Side-chain recognition between a nanobody and an Enterobacterales adhesin

A protein surface that mixes exposed aromatic and aliphatic groups with polar amides poses a double problem: a partner must cover the nonpolar patches while replacing the hydrogen bonds that nearby polar groups made with water. The target here, an adhesin from Enterobacterales (possibly a single domain of it), presented such a surface to a nanobody of 125 residues. Every structure and every effect on binding was computed rather than measured.

Target sequence: MLAGIILPGKKVPNVSTGIISESVAFSTKQLDKKFKHAADFDVTTTRKNGDTIAEYQTAIKSHLDNKTTYEHGTYLLVPESKVFFNPQTNNVVVVDKSGNFVSGWKLDPQTKQYENFINNGTLR

Starting nanobody: QVQLVESGGGSVQAGGSLRLSCAASGSIFNNFVFGWFRQAPGKEREGVAALLDDVGFKYYANSVKGRFTVSLDNAKNTVYLQMNSLKPEDTALYYCAAREAQGLYMFNEEAYDYWGQGTQVTVSA

Residues are numbered sequentially along each chain, not by an antibody scheme. On the target, the site comprised strand residues Tyr70, His72 and Phe85, a helical stretch bearing Tyr114, Ile118, Asn119 and Asn120, and loop residues including Thr68, Pro87, Gln88 and Gly121.

The starting nanobody engaged it through two loops. In CDR2, Leu52 and Val55 lay against target Tyr70, Phe57 covered target Phe85, Pro87 and Ile118, and Tyr59 met the helix. In CDR3, Leu104 rested on the target's strands, and residues 105 to 108 ran along the helix. Each design was made from the running best, initially this nanobody, and compared with it. All swaps were in the binder.

1. Gly56Asp gave a predicted gain. Gly56, in CDR2, had no stable contact with the target, whereas Asp56 formed a hydrogen bond from its backbone to target Gln88. The neighbouring binder residue Val55 also gained a backbone bond to Gln88 and packed against target Pro87. Because the new bonds used the main chain, the benefit may have come from restraining a flexible loop more than from adding charge. The swap was carried forward.

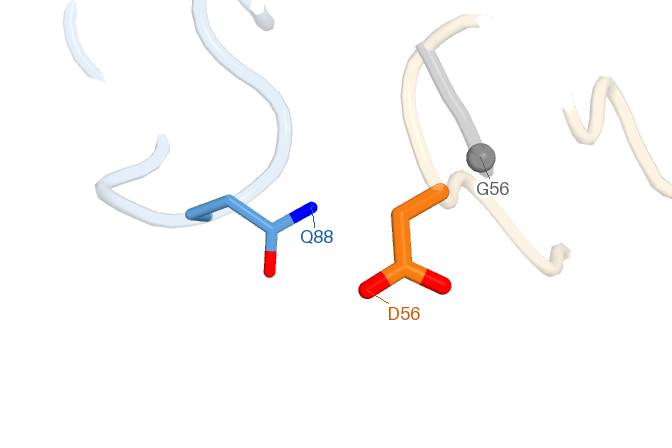
Gly56Asp beside target Gln88, with the old residue in gray, the new side chain in orange and the target in blue. Each close-up shows one of several predicted models, with close polar atoms joined by dashes; some don't hold up in repeat predictions, and the text doesn't count them.

2. Leu104Ala/Asn108Asp scored far below the running best. In CDR3, Leu104 had packed against target Tyr70, His72 and Phe85, with its backbone bonded to His72, while Asn108 by now only grazed target Asn119 and Asn120. The variant could not be placed reliably on the target. Loss of the leucine's nonpolar bulk was a plausible cause, although the new charge at 108 could have contributed.

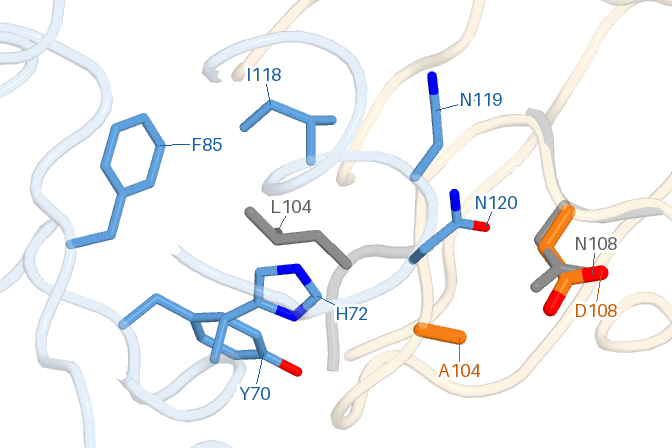
Leu104Ala/Asn108Asp laid onto the earlier pose, with target Tyr70, His72, Phe85, Asn119 and Asn120.

3. With Gly103Asn/Tyr105Phe, computed binding went down sharply. The backbone of Gly103 in CDR3 had bonded to target Tyr70, but Asn103 found no lasting contact. Phe105 kept the tyrosine's packing against target His72, Asn120 and Gly121 and added Asn119, yet lacked its backbone-to-backbone bond with target Ile118. CDR2 also lost its bonds to target Gln88 and the contact of Val55 with Tyr70, suggesting that a disturbance in one loop could reach the other.

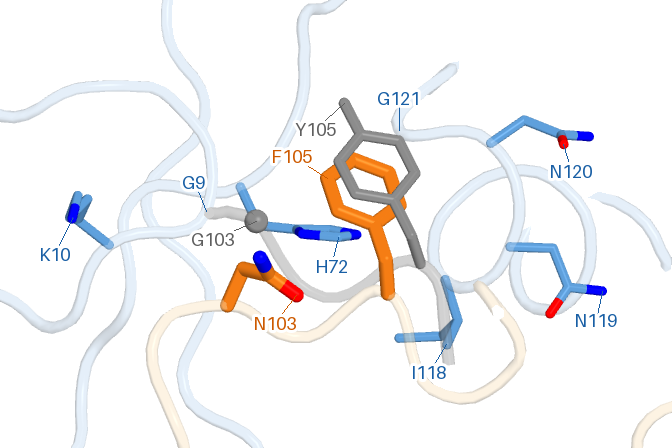
Gly103Asn/Tyr105Phe with target Lys10, His72 and Ile118 to Gly121.

4. Asp56Asn/Gly103Tyr brought a large predicted loss. Asn56 lacked the backbone bond to target Gln88, and Tyr103 lay against target Lys10 instead of bonding to Tyr70. The nanobody shifted: its Val55 left target Tyr70 and touched Gln88 without bonding to it, Phe57 left target Phe85, and Phe107 gained packing on target Asn119. A bulky ring in place of glycine may have displaced the binder, but neither swap was tested alone.

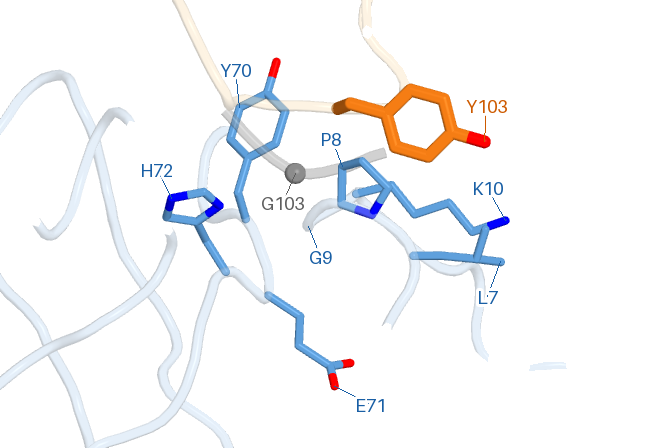
Gly103Tyr with target Leu7 to Lys10 and Tyr70 to His72.

5. Predicted affinity decreased greatly with Tyr59Leu. The tyrosine had packed against Tyr114, Ile118 and Asn119 of the target helix and hydrogen-bonded to Asn119; leucine only skimmed the last two. The binder moved and lost its CDR2 bonds to target Gln88, and new contacts, including a bond from binder Asp54 to target Tyr70, did not compensate. Hydrophobicity alone seemed insufficient where tyrosine had supplied reach, a flat face and a hydroxyl.

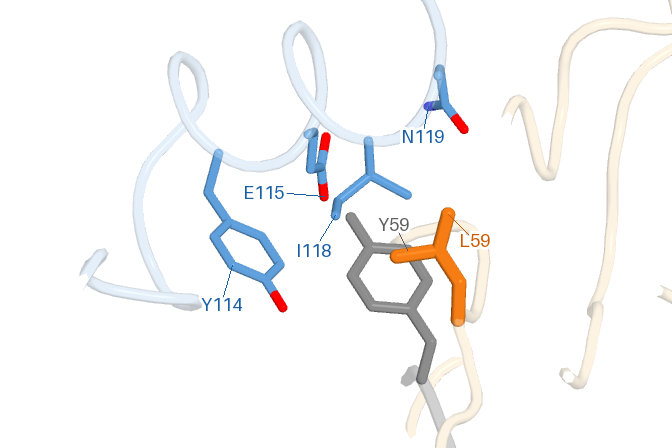
Tyr59Leu with target Tyr114, Glu115, Ile118 and Asn119.

6. Val55Ser/Asn108Val scored far below the running best. Val55 had sat against target Thr68, Tyr70 and Pro87 with its backbone bonded to Gln88, and serine retained none of this. Val108, like the asparagine, only brushed the target helix. In the altered pose, binder Asp56 and Gly103 lost their backbone bonds and Phe57 left target Phe85. The contacts pointed to lost nonpolar packing at 55, without excluding an effect at 108.

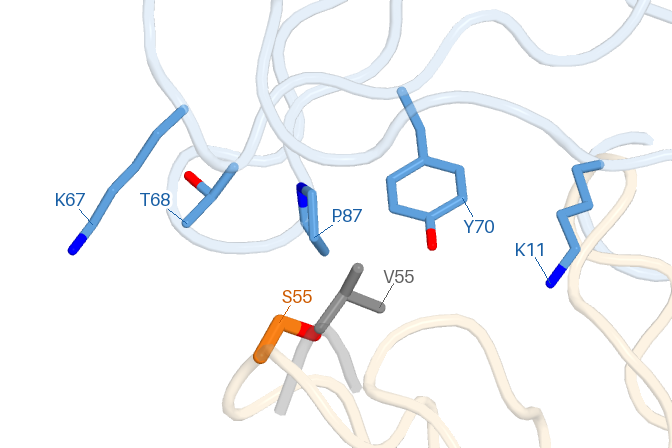
Val55Ser with target Lys11, Lys67, Thr68, Tyr70 and Pro87.

7. With Leu52Phe/Val55Ile, computed binding went up. Both CDR2 positions kept their target partners: Tyr70 for Phe52, and Thr68, Tyr70 and Pro87 for Ile55, whose backbone still bonded to Gln88. Elsewhere, binder Tyr105 lost contact with target Gly121. The larger nonpolar side chains probably filled the space around Tyr70 more completely, though the share of each was unknown. Both swaps joined Asp56 in the running best.

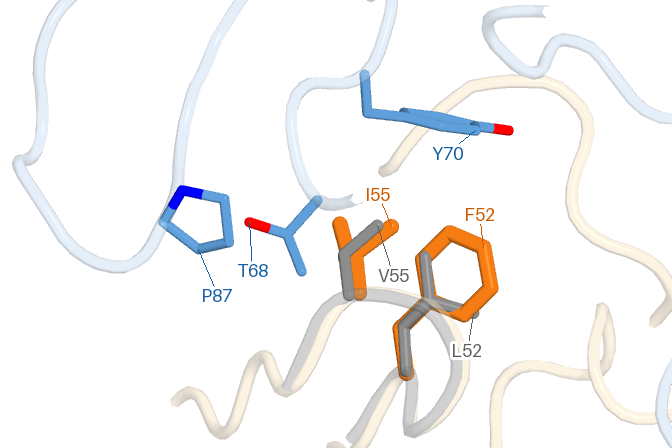
Leu52Phe/Val55Ile with target Thr68, Tyr70 and Pro87, the old binder laid onto the new pose.

8. Phe52Ser caused a large predicted loss. The phenyl ring had rested on target Tyr70, and with serine no dependable binding mode emerged. Since both leucine and phenylalanine had supported the interface, the position appeared to need a sizeable nonpolar group, which need not be aromatic.

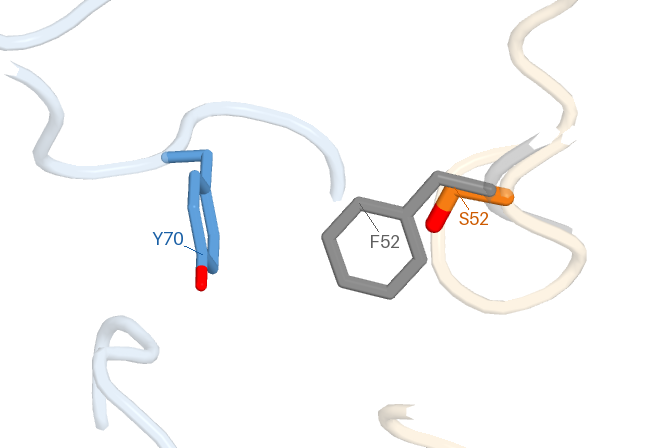
Phe52Ser laid onto the earlier pose, beside target Tyr70.

9. For Gly103Ser/Tyr105Phe, predicted affinity decreased steeply. Ser103 made only glancing contact with target Tyr70 and His72, without the glycine's backbone bond. Phe105 again packed against target His72 and Asn119 to Gly121, and again lacked the main-chain bond to Ile118. Every replacement of Gly103 had thus lost the bond to Tyr70, consistent with a backbone shape or tight space suited to glycine. Each came with another swap, however, so the cost could not be assigned to 103 alone.

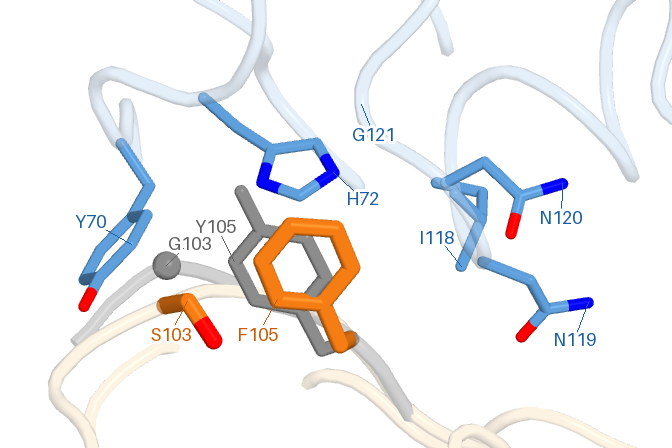
Gly103Ser/Tyr105Phe with target Tyr70, His72 and Ile118 to Gly121.

10. Ser27Leu left computed binding about unchanged. Neither residue at this CDR1 position made sustained contact with the target, so the added nonpolar surface presumably had nothing to cover. The swap was not kept.

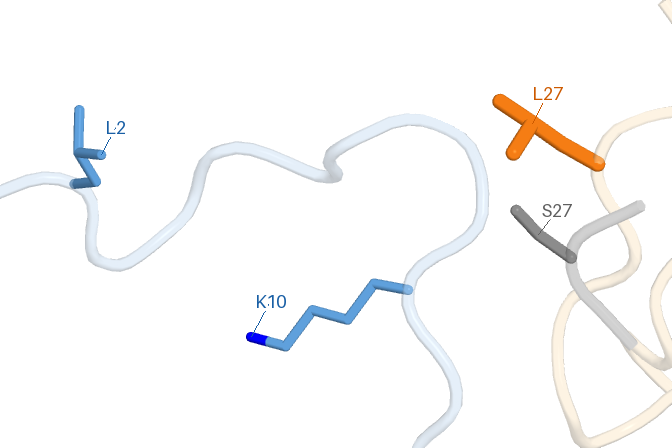
Ser27Leu with target Leu2 and Lys10.

11. Phe29Tyr/Phe57Trp scored far below the running best. Position 29, in CDR1, had no stable contact before or after. Trp57 covered the same target residues as phenylalanine (Phe85, Pro87 and Ile118), but binder Tyr59 lost its packing on target Tyr114 and Asn119 and its hydrogen bond to the latter. New contacts from binder Tyr105 and Asn108 to Asn119 did not make up the difference. The larger indole may have crowded Tyr59, although the swap at 57 was not isolated.

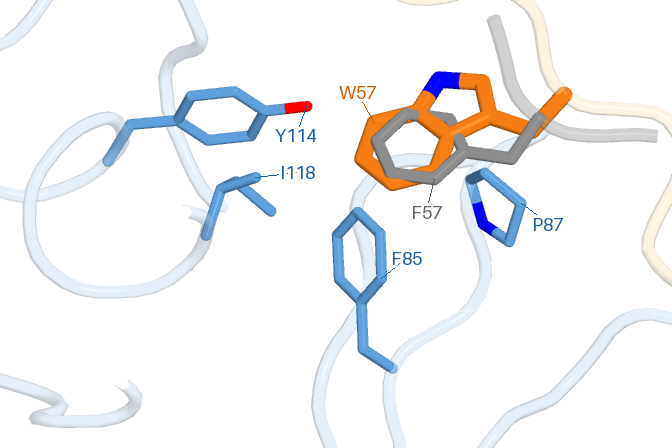
Phe57Trp with target Phe85, Pro87, Tyr114 and Ile118.

12. Asp54Glu scored about level with the running best, which was retained. Both acids only grazed target Thr68 from CDR2. At the rim of the interface, an extra methylene with the same charge apparently mattered little.

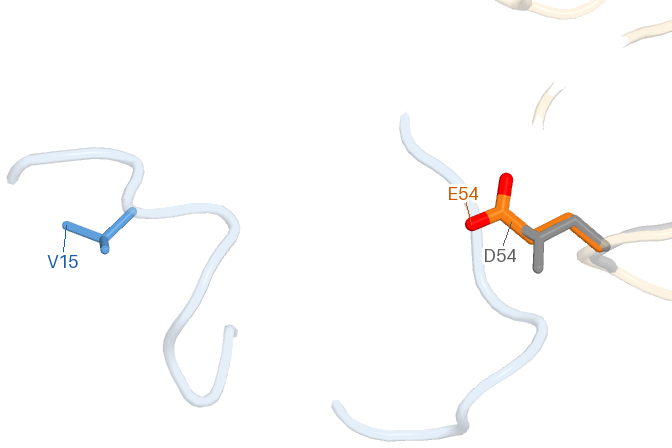
Asp54Glu with target Val15.

13. Phe29Asp made no appreciable difference to predicted affinity. Neither the ring nor the carboxylate held a contact with the target. Tolerance of so drastic a chemical change suggested that this CDR1 side chain contributed little to recognition. The running best stayed as it was.

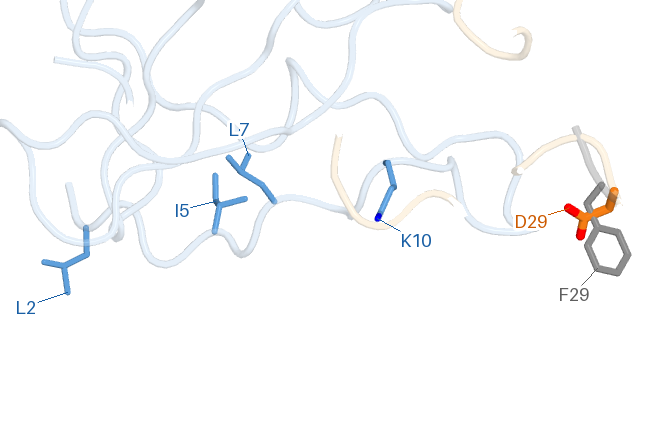
Phe29Asp with target Leu2, Ile5, Leu7 and Lys10.

14. Ile55Asn sent computed binding far down. Isoleucine had packed against target Thr68, Tyr70 and Pro87 while its backbone bonded to Gln88; the variant had no reliable pose. Asparagine is not much smaller, so polarity was the likelier problem: burying an amide against largely nonpolar groups strips away water without replacing its hydrogen bonds.

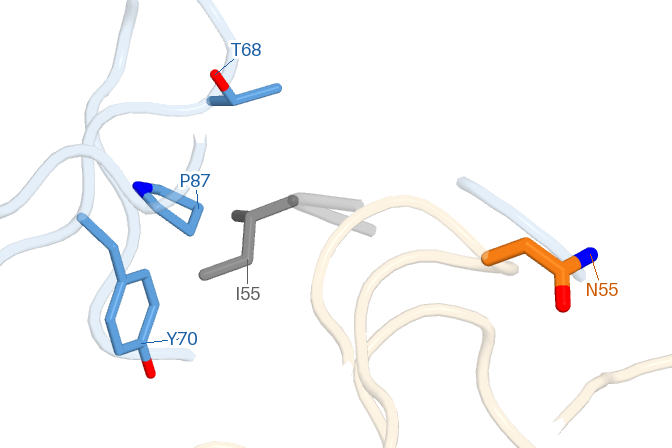
Ile55Asn laid onto the earlier pose, with target Thr68, Tyr70 and Pro87.

15. Leu104Ile produced a predicted loss. Isoleucine kept the packing against target Tyr70, His72 and Phe85 and the backbone bond to His72, so the contacts alone did not explain the result. The pose did shift, perhaps because branching closer to the backbone fitted this aromatic surface less well.

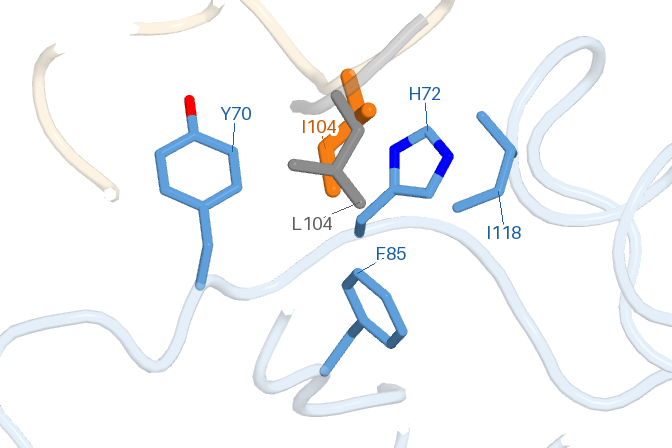
Leu104Ile with target Tyr70, His72, Phe85 and Ile118.

16. With Tyr59Ala, predicted affinity decreased greatly. Alanine kept neither the packing against target Tyr114, Ile118 and Asn119 nor the hydrogen bond to Asn119, and the nanobody moved. Together with the leucine design, this supported a need for tyrosine's reach to the helix, though the roles of ring and hydroxyl were not separated.

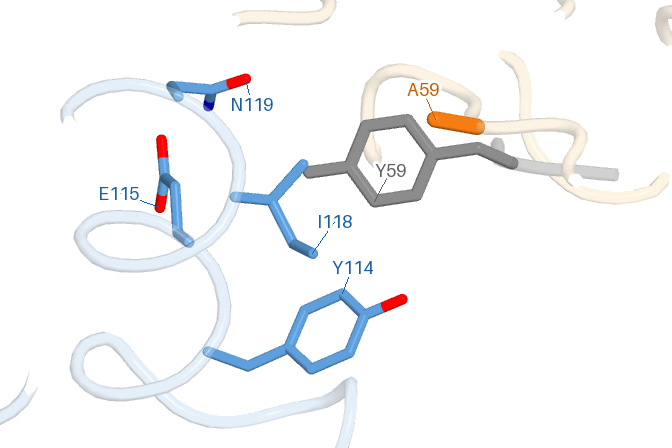
Tyr59Ala with target Tyr114, Glu115, Ile118 and Asn119.

17. Ile55Gly scored far below the running best. The swap removed the side chain that had lain against target Thr68, Tyr70 and Pro87, and the complex could no longer be modelled with confidence. Glycine could in principle still offer a backbone bond to target Gln88, but that bond probably relied on side-chain packing to hold the loop in place.

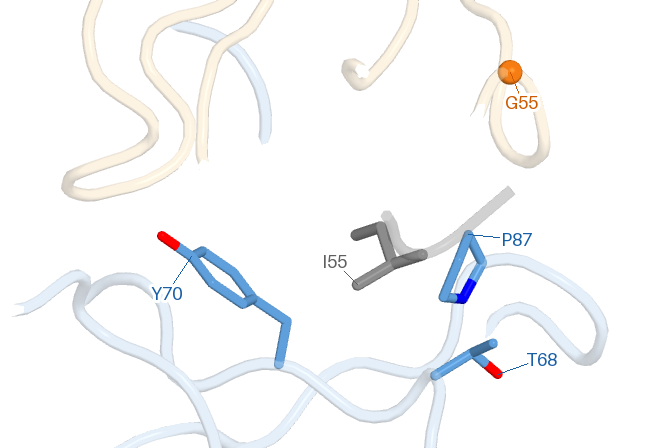
Ile55Gly laid onto the earlier pose, with target Thr68, Tyr70 and Pro87.

The best design overall was design 7, which carried Leu52Phe/Val55Ile/Gly56Asp, all in CDR2. It scored far above the starting nanobody, and its interface was predicted with confidence.

Final nanobody: QVQLVESGGGSVQAGGSLRLSCAASGSIFNNFVFGWFRQAPGKEREGVAALFDDIDFKYYANSVKGRFTVSLDNAKNTVYLQMNSLKPEDTALYYCAAREAQGLYMFNEEAYDYWGQGTQVTVSA

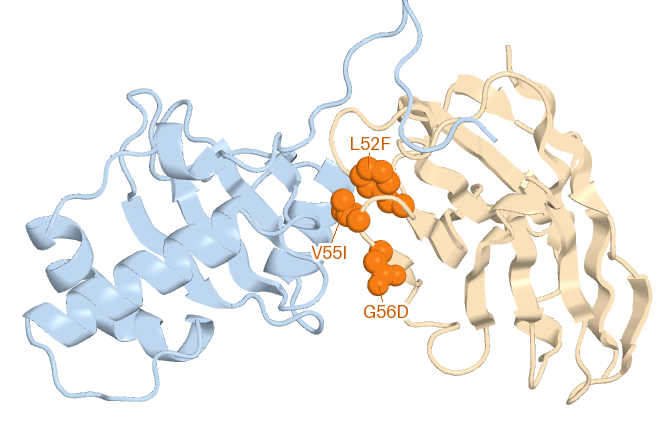
The whole final complex, with the target in pale blue, the binder in pale orange and the side chains that differ from the start as orange spheres.

The predictions favored a binder that covered target Tyr70 and its surroundings with closely fitting nonpolar side chains. Phe52 with Ile55 was the best pair tried, and leucine was preferred to isoleucine at binder position 104. They also favored Asp56 over glycine, with the CDR2 backbone bonded to target Gln88, and Tyr59, packed against the target helix and bonded to Asn119. Binder Phe57, Gly103 and Tyr105 were best retained, although that evidence came only from paired swaps. Binder Met106 and Phe107 also met the helix but were never varied.

The changes to avoid were small or polar residues at binder positions 52 and 55, aliphatic replacements at 59 and, less certainly, truncation at 104 or added bulk at 57 and 103. Single swaps at 27, 29 and 54 offered no clear gain. As modelled, this target favored nonpolar side chains of matching size and shape, arranged so that the backbones of CDR2 and CDR3 kept their hydrogen bonds to it.